A nanobody against the sporulation protein YqfC

The surface that this nanobody covers on YqfC, a sporulation protein from Halobacillus, is made mostly of beta strands, with a few loop residues alongside. It mixes hydrophobic side chains with polar and positively charged ones. All structures and binding effects described here are computed, and none is measured.

Target sequence: MSKWQNQLRNWVSQYFDLPADVMLDLPRITTIGSLHAYVENCTGLLHFSDQEVRIQYRRGELSIKGKDLRIKMMLKEELLLEGELQSIDFKELKEGGVE

Starting nanobody: QVQLVESGGGLVQAGDSLRLSCAASGRTFSDYNYGWFRQALGKEREFVAVIFSSGGSTYYTDSVKGRFTISRDNAKNTVYLQMNSLKPEDTAVYYCARSSGGRGIFPPYDDDYDYWGQGTQVTVSS

In silico complex, binder last:
């Protein structure tokens, strides 16, 4: 984790009264319209197709649905998804399982 | 204890097709993700393809998209890699790998896979 990411995390935690560990457990998704989704703080893929990408986080699962979905970049804990994005759904999971 | 045994490798000419098989021992074959990696002489092992336990969805490295197809047969506890339009640069030892289906993975990263086969050689002559 970079120094600027640590600094930003500390400021957000202090301002919003959140513990630092909660910030690390939350997914961060940055979109540019419906064309790109940059996903951070993920632990991996559970499913991939050109219509749905399911991404695991520590506390849950993220489902991104759309058309012509493709992964442009995949690093540990980071994904850049492109395509025609239609929905982003969050589902909290208990102990890593699916409800 | 799980064992993964690859087969189906060999010497072929450019443009040929070849199908690799990976026989998995042990219980609950359908609960796991299975991947194929390859290692050319003098290079690092690289990701080829994965088939997820959920719905049988798949993900491929760019260089094999449209040419290779990963599949699985749960009745035979076997994973396949159908390789079409083979090129000399596909020459490598191909490895089968397994990871838990209940855990998300980053497919290109080999430390996300728990078990590995011994490999099968594929050689594509020009």
């Amino acid at each position: 984790m970079s120094k600027w990411q640590n600094q930003l995390r500390n400021w957000v935690s202090q301002y919003f009264d959140l513990p630092a560990d909660v910030m690390l457990d939350l997914p961060r998704i940055t979109t540019i319209g419906s064309l790109h989704a940059y996903v951070e703080n993920c632990t991996g893929l559970l499913h991939f197709s050109d219509q749905e990408v399911r991404i695991q986080y520590r506390r849950g699962e993220l489902s991104i649905k759309g058309k012509d979905l493709r992964i442009k970049m995949m690093l540990k804990e980071e994904l850049l998804l492109e395509g025609e994005l239609q929905s982003i759904d969050f589902k909290e999971l208990k102990e890593g399982g699916v409800e | 204890q799980v064992q993964l045994v690859e087969s189906g490798g060999g010497l072929v000419q450019a443009g040929d097709s070849l199908r690799l098989s990976c026989a998995a021992s042990g219980r609950t074959f359908s609960d796991y993700n299975y991947g194929w990696f390859r290692q050319a002489l003098g290079k690092e092992r690289e990701f080829v393809a994965v088939i997820f336990s959920s719905g049988g969805s798949t993900y491929y490295t760019d260089s094999v998209k449209g040419r290779f197809t990963i599949s699985r047969d749960n009745a035979k506890n076997t994973v396949y890699l159908q390789m079409n339009s083979l090129k000399p640069e596909d020459t490598a030892v191909y490895y089968c790998a397994r990871s838990s289906g209940g855990r998300g993975i980053f497919p290109p990263y080999d430390d996300d896979y728990d078990y590995w086969g011994q490999g099968t050689q594929v050689t594509v002559s020009s």

Numbering runs sequentially along each chain and follows no antibody scheme. The binder starts out using two loops. CDR2 lies against target residues L45 to F48 and reaches R54, I71 and M74. CDR3 meets the target at C42 to L45, Q56 and M74 to E77. Every substitution is in the binder, and each variant is built on and compared with the best design so far, initially the starting nanobody.

How do Y59W and F106V affect affinity for the target?

Result: Predicted affinity falls sharply. Y59 in CDR2 rests on target F48, I71 and M74, while F106 in CDR3 covers target C42 to G44, M74, K76 and E77. The variant has no reliable placement on the target. Tryptophan may crowd the first patch, or valine may underfill the second.

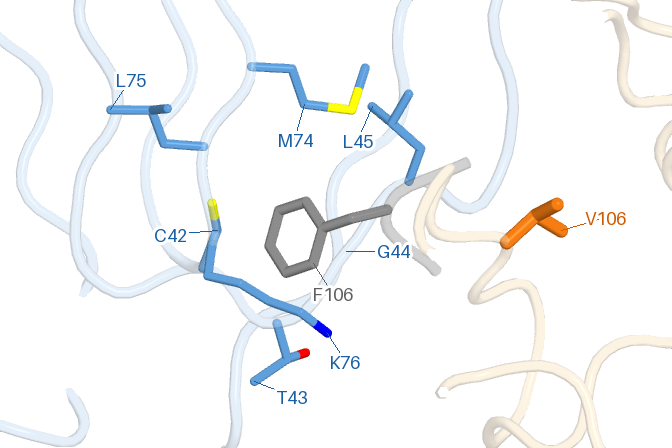
F106V laid onto the earlier pose near target C42 to L45 and M74 to K76, with the old side chain gray, the new one orange and target residues blue. In every panel, a dashed line is a polar contact in that particular model; the text follows the consensus of the predictions, so the two can differ.

Do Y59F and Y109L make the binder bind better?

Result: No, it is predicted to bind far worse. Position 59 loses its hydroxyl, and CDR3 position 109 loses the ring that lies against target L75 and K76. No dependable complex emerges, so the responsibility cannot be divided.

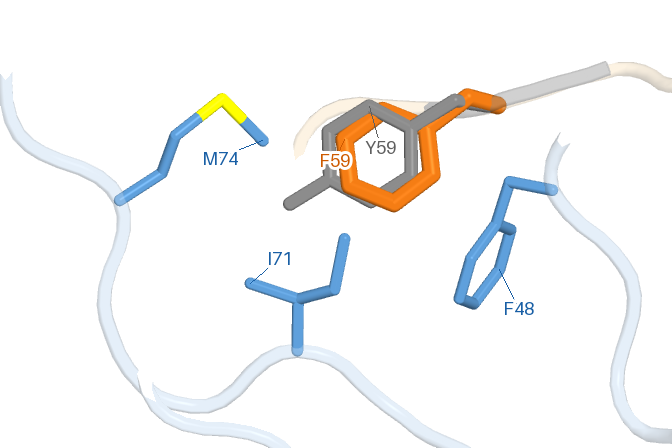
Y59F laid onto the earlier pose, with target F48, I71 and M74.

How do S57A and D112L rate as modifications?

Result: Most likely very harmful to predicted binding. S57 in CDR2 hydrogen bonds to target H47 and the F48 backbone, whereas alanine only leans on H47. Leucine at CDR3 position 112 gives up the salt bridge to target K76. Binder F106 newly reaches target L79, but that apparently cannot repay the lost polar contacts.

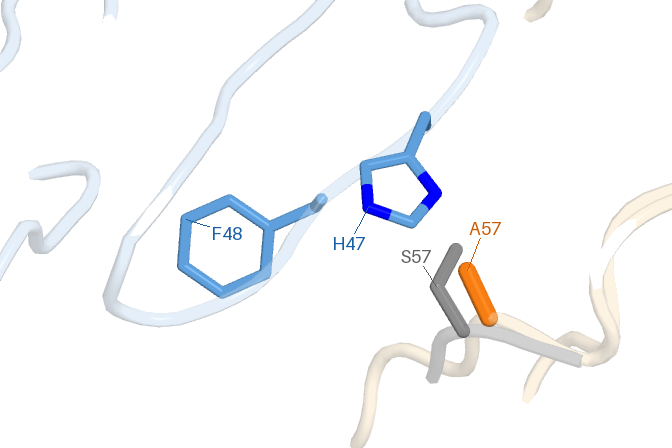
S57A beside target H47 and F48.

What is the net effect of S57L and I105V?

Result: A large loss in predicted binding, with no trustworthy pose. Leucine cannot make the side-chain hydrogen bonds of S57 and needs more room. I105 in CDR3 pairs with target L45 backbone to backbone, which valine could do in principle, so the old contacts offer little explanation for any effect there.

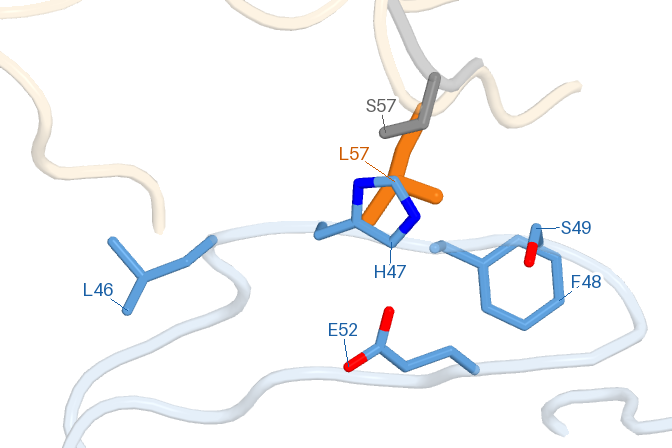
S57L laid onto the earlier pose, with target L46 to S49 and E52.

Would S54D and S57G make the binder worse or better?

Result: Better, by prediction. In CDR2, S54 hydrogen bonds to target H47, R54 and the L46 backbone. Aspartate gives up the L46 bond, but packs against and hydrogen bonds to H47, and forms a salt bridge with target R54. G57 only grazes target H47 and F48, while binder F52 gains contact with F48.

The new charge pair plausibly outweighs the lost serine bonds, and glycine may let the loop settle, though neither substitution is tested alone. Both are carried forward.

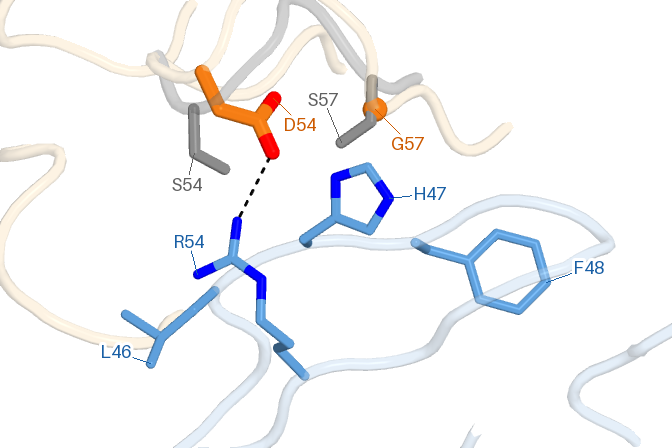
S54D and S57G with target L46, H47, F48 and R54.

What do R103W and G104D, both in CDR3, do to affinity?

Result: Computed affinity drops steeply. Tryptophan rests on target L46 and Q56, which arginine only brushes. However, the backbone hydrogen bond from G104 to target Q56 disappears, and D104 hardly reaches target G44. CDR2 suffers too: F52 leaves target L46 and H47, and binder T58 loses its backbone pairing with target F48. The added bulk may shift the whole binder.

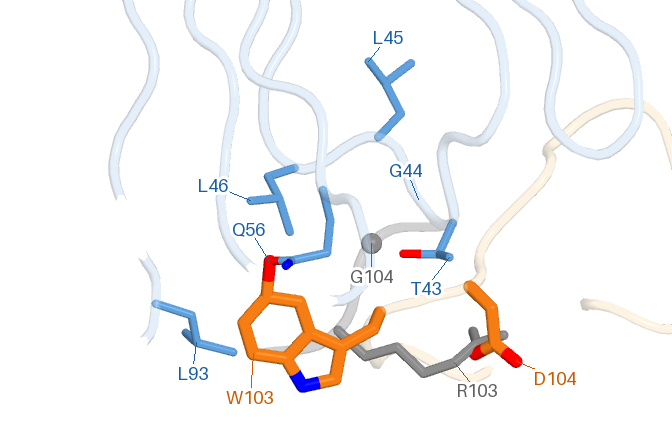
R103W and G104D with target T43 to L46, Q56 and L93.

Does G104D improve binding when paired with D111E?

Result: No, predicted binding is much weaker. D104 trades the backbone bond to target Q56 for a hydrogen bond to T43 and packing against G44, L46 and Q56. In CDR3, E111 keeps the charge of D111 but loses its salt bridge to target K76. The new contacts bring no net benefit, perhaps because an aspartate is costly to bury beside a leucine.

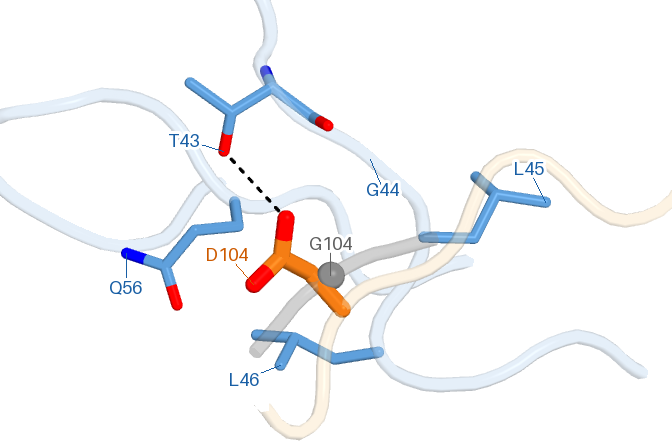
G104D with target T43 to L46 and Q56.

How should Y59M with G104V be rated?

Result: Probably very damaging to modelled binding, and the complex is left uncertain. Methionine replaces the flat ring on target F48, I71 and M74 with a flexible chain. Valine adds a branched side chain where the G104 backbone approaches target Q56. Either could spoil the fit.

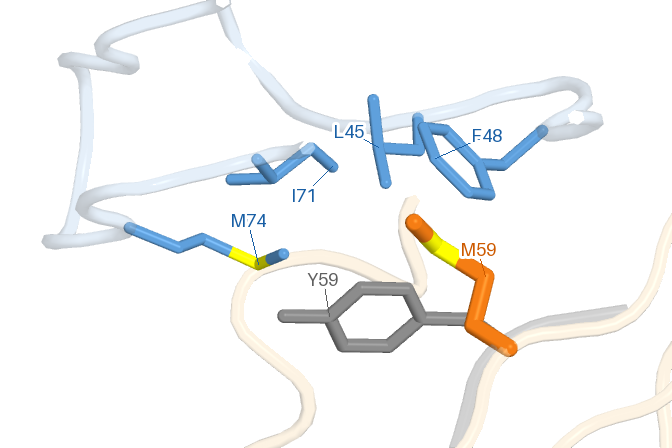
Y59M laid onto the earlier pose, with target L45, F48, I71 and M74.

On balance, what comes of I105L and D111P?

Result: A heavy net loss in predicted binding, without a credible pose. Leucine changes the branching of the residue whose backbone pairs with target L45. Proline removes a charge partner of target K76 and restricts the backbone, which may reshape CDR3.

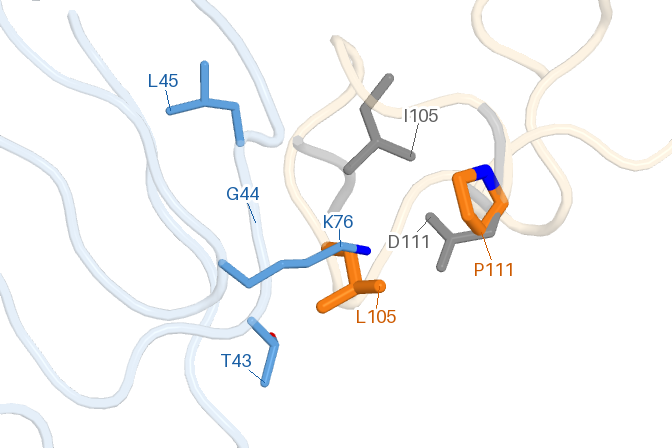
I105L and D111P laid onto the earlier pose, with target T43 to L45 and K76.

Would T58I and G104Y weaken or strengthen binding?

Result: They are expected to weaken it greatly, and the binder finds no convincing position. T58 in CDR2 holds target F48 through its backbone, a bond isoleucine could also make. The likelier problem is a large ring in place of the glycine next to target Q56.

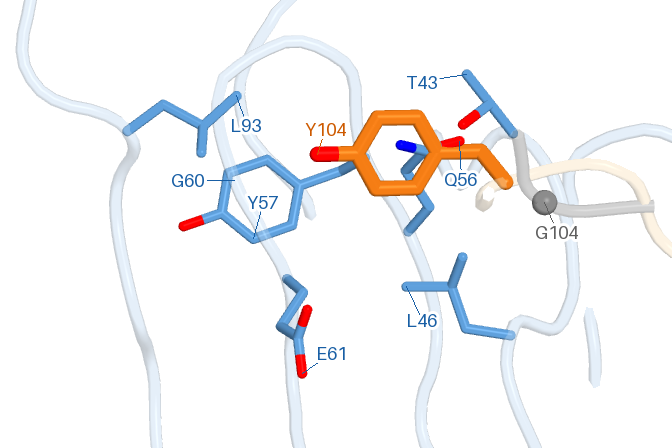
G104Y laid onto the earlier pose, with target residues including T43, L46 and Q56.

How does affinity respond to F52Y and G104L?

Result: It decreases markedly in the prediction, and the arrangement of the chains is unclear. F52 in CDR2 lies along target L45 to F48, where an added hydroxyl may be hard to accommodate. Leucine again puts bulk at position 104. That both polar and hydrophobic replacements appear in losing variants suggests a need for glycine's small size or flexibility.

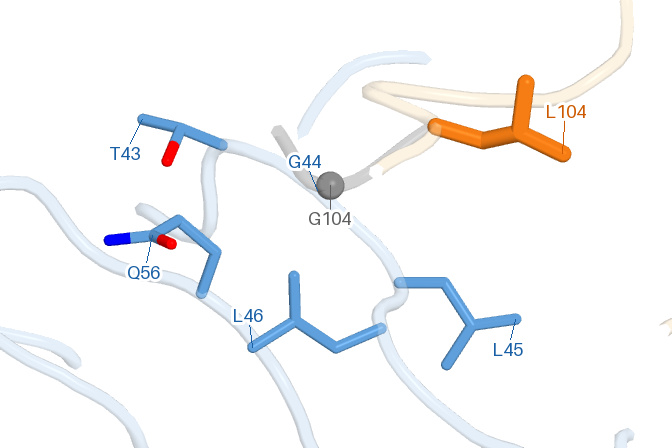
G104L with target T43 to L46 and Q56.

Do G56D and D110E help the binder bind?

Result: Yes, predicted binding goes up. CDR2 position 56 only skims target H47 before and after, and CDR3 position 110 has no lasting contact as either acid. Binder D111 even loses its salt bridge to target K76. The contacts do not explain this gain. Both substitutions join the best design so far.

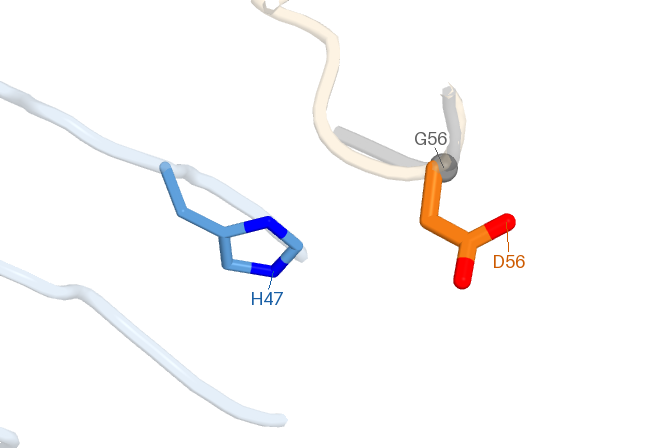
G56D beside target H47.

What rating do G104H and I105N earn?

Result: Very harmful to predicted binding, most likely. These neighbors supply backbone hydrogen bonds to target Q56 and L45, respectively, and the variant has no settled binding mode. A ring at 104 and a polar side chain at 105 may change the loop shape that presents those bonds.

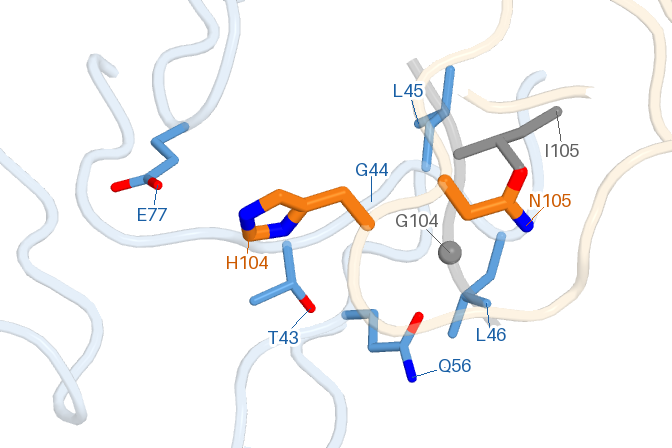
G104H and I105N with target T43 to L46, Q56 and E77.

What is the overall effect of F52L and F106N?

Result: A large computed loss in binding, with no well-defined complex. Each loop gives up an aromatic ring. Leucine offers less surface to target L45 to F48, and small, polar asparagine seems a poor substitute across target C42 to G44 and M74 to E77.

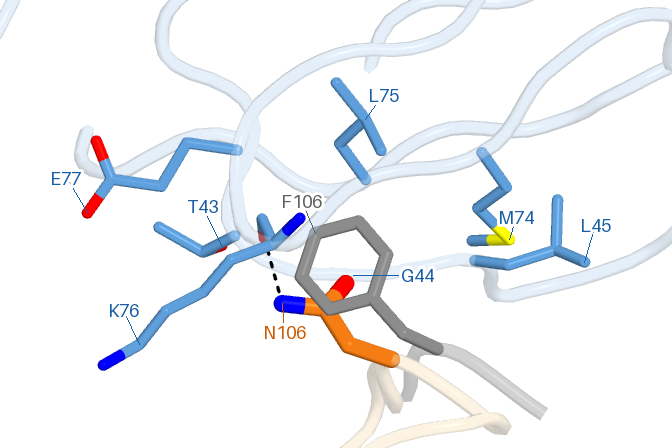
F106N with target T43 to L45 and M74 to E77.

Would N33D and D56G leave the binder better or worse off?

Result: Far worse in predicted binding, and its placement becomes doubtful. N33 in CDR1 has no persistent target contact, and D56, here returned to glycine, scarcely meets target H47. The contacts give no explanation. Glycine at 56 is compatible with a pose in earlier designs, which casts some suspicion on the new charge at 33.

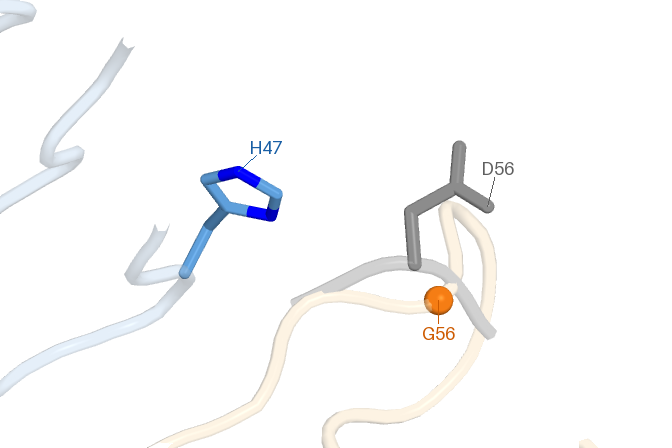
D56G laid onto the earlier pose, beside target H47.

What happens to affinity with Y59F and P108Y?

Result: Modelled affinity declines steeply. F59 keeps the contacts with target F48, I71 and M74, and Y108 in CDR3 rests on M74 as proline does. Elsewhere, binder D54 stops packing against target H47, and D112 loses its salt bridge to target K76. Removing the proline may loosen CDR3, although a role for the Y59 hydroxyl cannot be excluded.

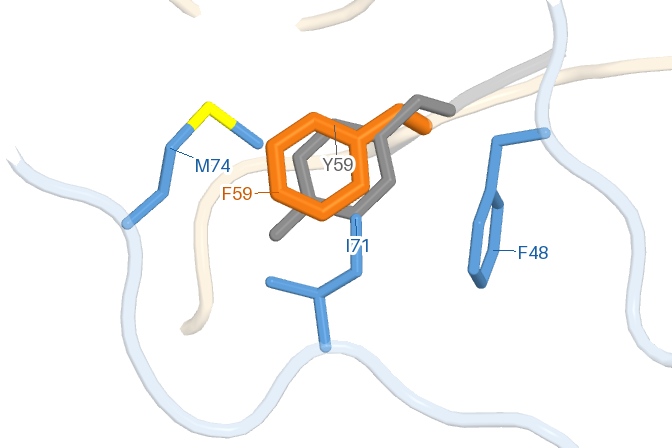
Y59F with target F48, I71 and M74.

Is binding any better with F106L and Y109M?

Result: No, it is predicted to be worse. Of the broad patch under F106, leucine retains only target M74 and K76. M109 fails to hold the tyrosine's contacts with target L75 and K76, and the bridge from binder D112 to K76 also goes. Hydrophobicity alone seems insufficient here without the breadth of the rings.

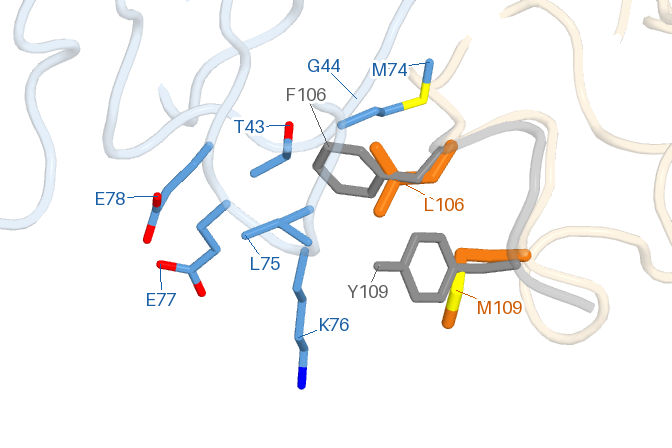
F106L and Y109M with target T43, G44 and M74 to E78.

How do F52Y and G57E rate?

Result: Most likely a severe setback for predicted binding. Y52 hydrogen bonds to the target L45 backbone, but its packing shrinks from L45 through F48 to L45 alone. E57 engages target H47, while binder D54 loses its hold on H47 and T58 its pairing with target F48. Binder R103 also comes near the like-charged target R54. The new bonds appear to displace a better arrangement.

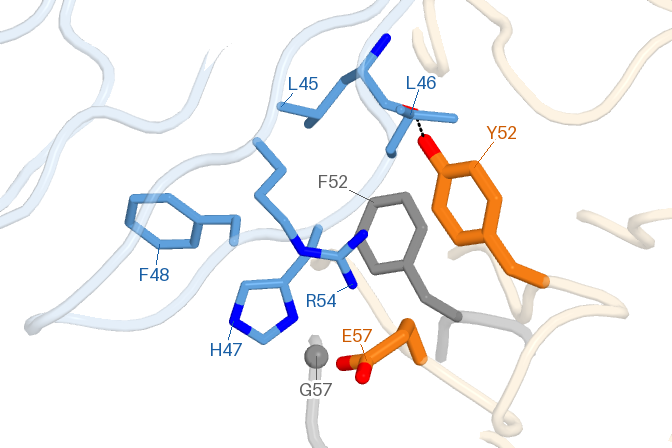
F52Y and G57E with target L45 to F48 and R54.

What is the net effect of F106W and D112E?

Result: A net gain in predicted binding. Tryptophan keeps most of the phenylalanine's contacts, drops target L75, adds L45 and L79, and hydrogen bonds to the T43 backbone. E112 preserves the salt bridge to target K76, and D111 regains its own. The larger ring and its NH donor plausibly suit this patch, though the glutamate may share the credit. Both substitutions are kept.

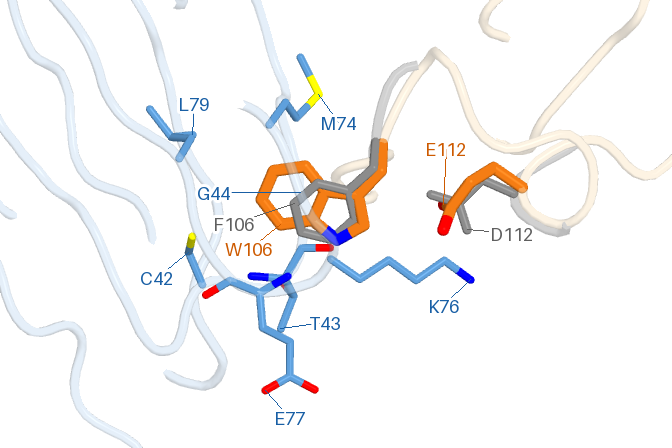
F106W and D112E with target C42 to G44, M74, K76, E77 and L79.

This last variant is the best overall, carrying S54D, G56D, S57G, F106W, D110E and D112E. It is predicted to bind far better than the starting nanobody, and its modelled interface is well defined.

Final nanobody: QVQLVESGGGLVQAGDSLRLSCAASGRTFSDYNYGWFRQALGKEREFVAVIFSDGDGTYYTDSVKGRFTISRDNAKNTVYLQMNSLKPEDTAVYYCARSSGGRGIWPPYEDEYDYWGQGTQVTVSS

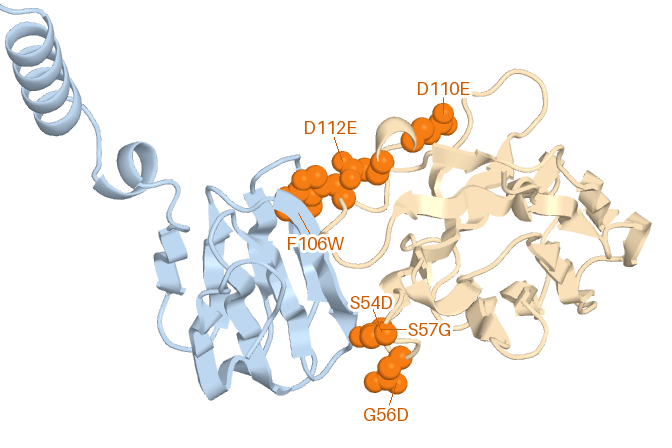
The final complex, with the target pale blue, the binder pale orange and side chains that differ from the start as orange spheres.

What does this target want from a binder? Since substitutions come in pairs, preferences at single positions remain inferences. In CDR2, the predictions favor phenylalanine at 52 along target L45 to F48, aspartate at 54 for target H47 and R54, and tyrosine at 59 over target F48, I71 and M74. They also favor glycine at 57, whose backbone bonds to target H47 in the final design, next to the backbone pairing of T58 with target F48.

In CDR3, they favor G104 and I105 for backbone bonds to target Q56 and L45, and a broad aromatic at 106, with tryptophan the best of those tried. P107 and P108 rest on target M74, while Y109 and the acids at 111 and 112 gather around target K76. D56 and E110 accompany a predicted gain without an evident contact to explain it.

The predictions argue against any side chain at 104, bulk at 57, smaller replacements for the aromatic rings, a hydroxyl at 52 and loss of the acids near target K76. New contacts deserve caution when they come at the cost of the backbone hydrogen bonds that align the two proteins.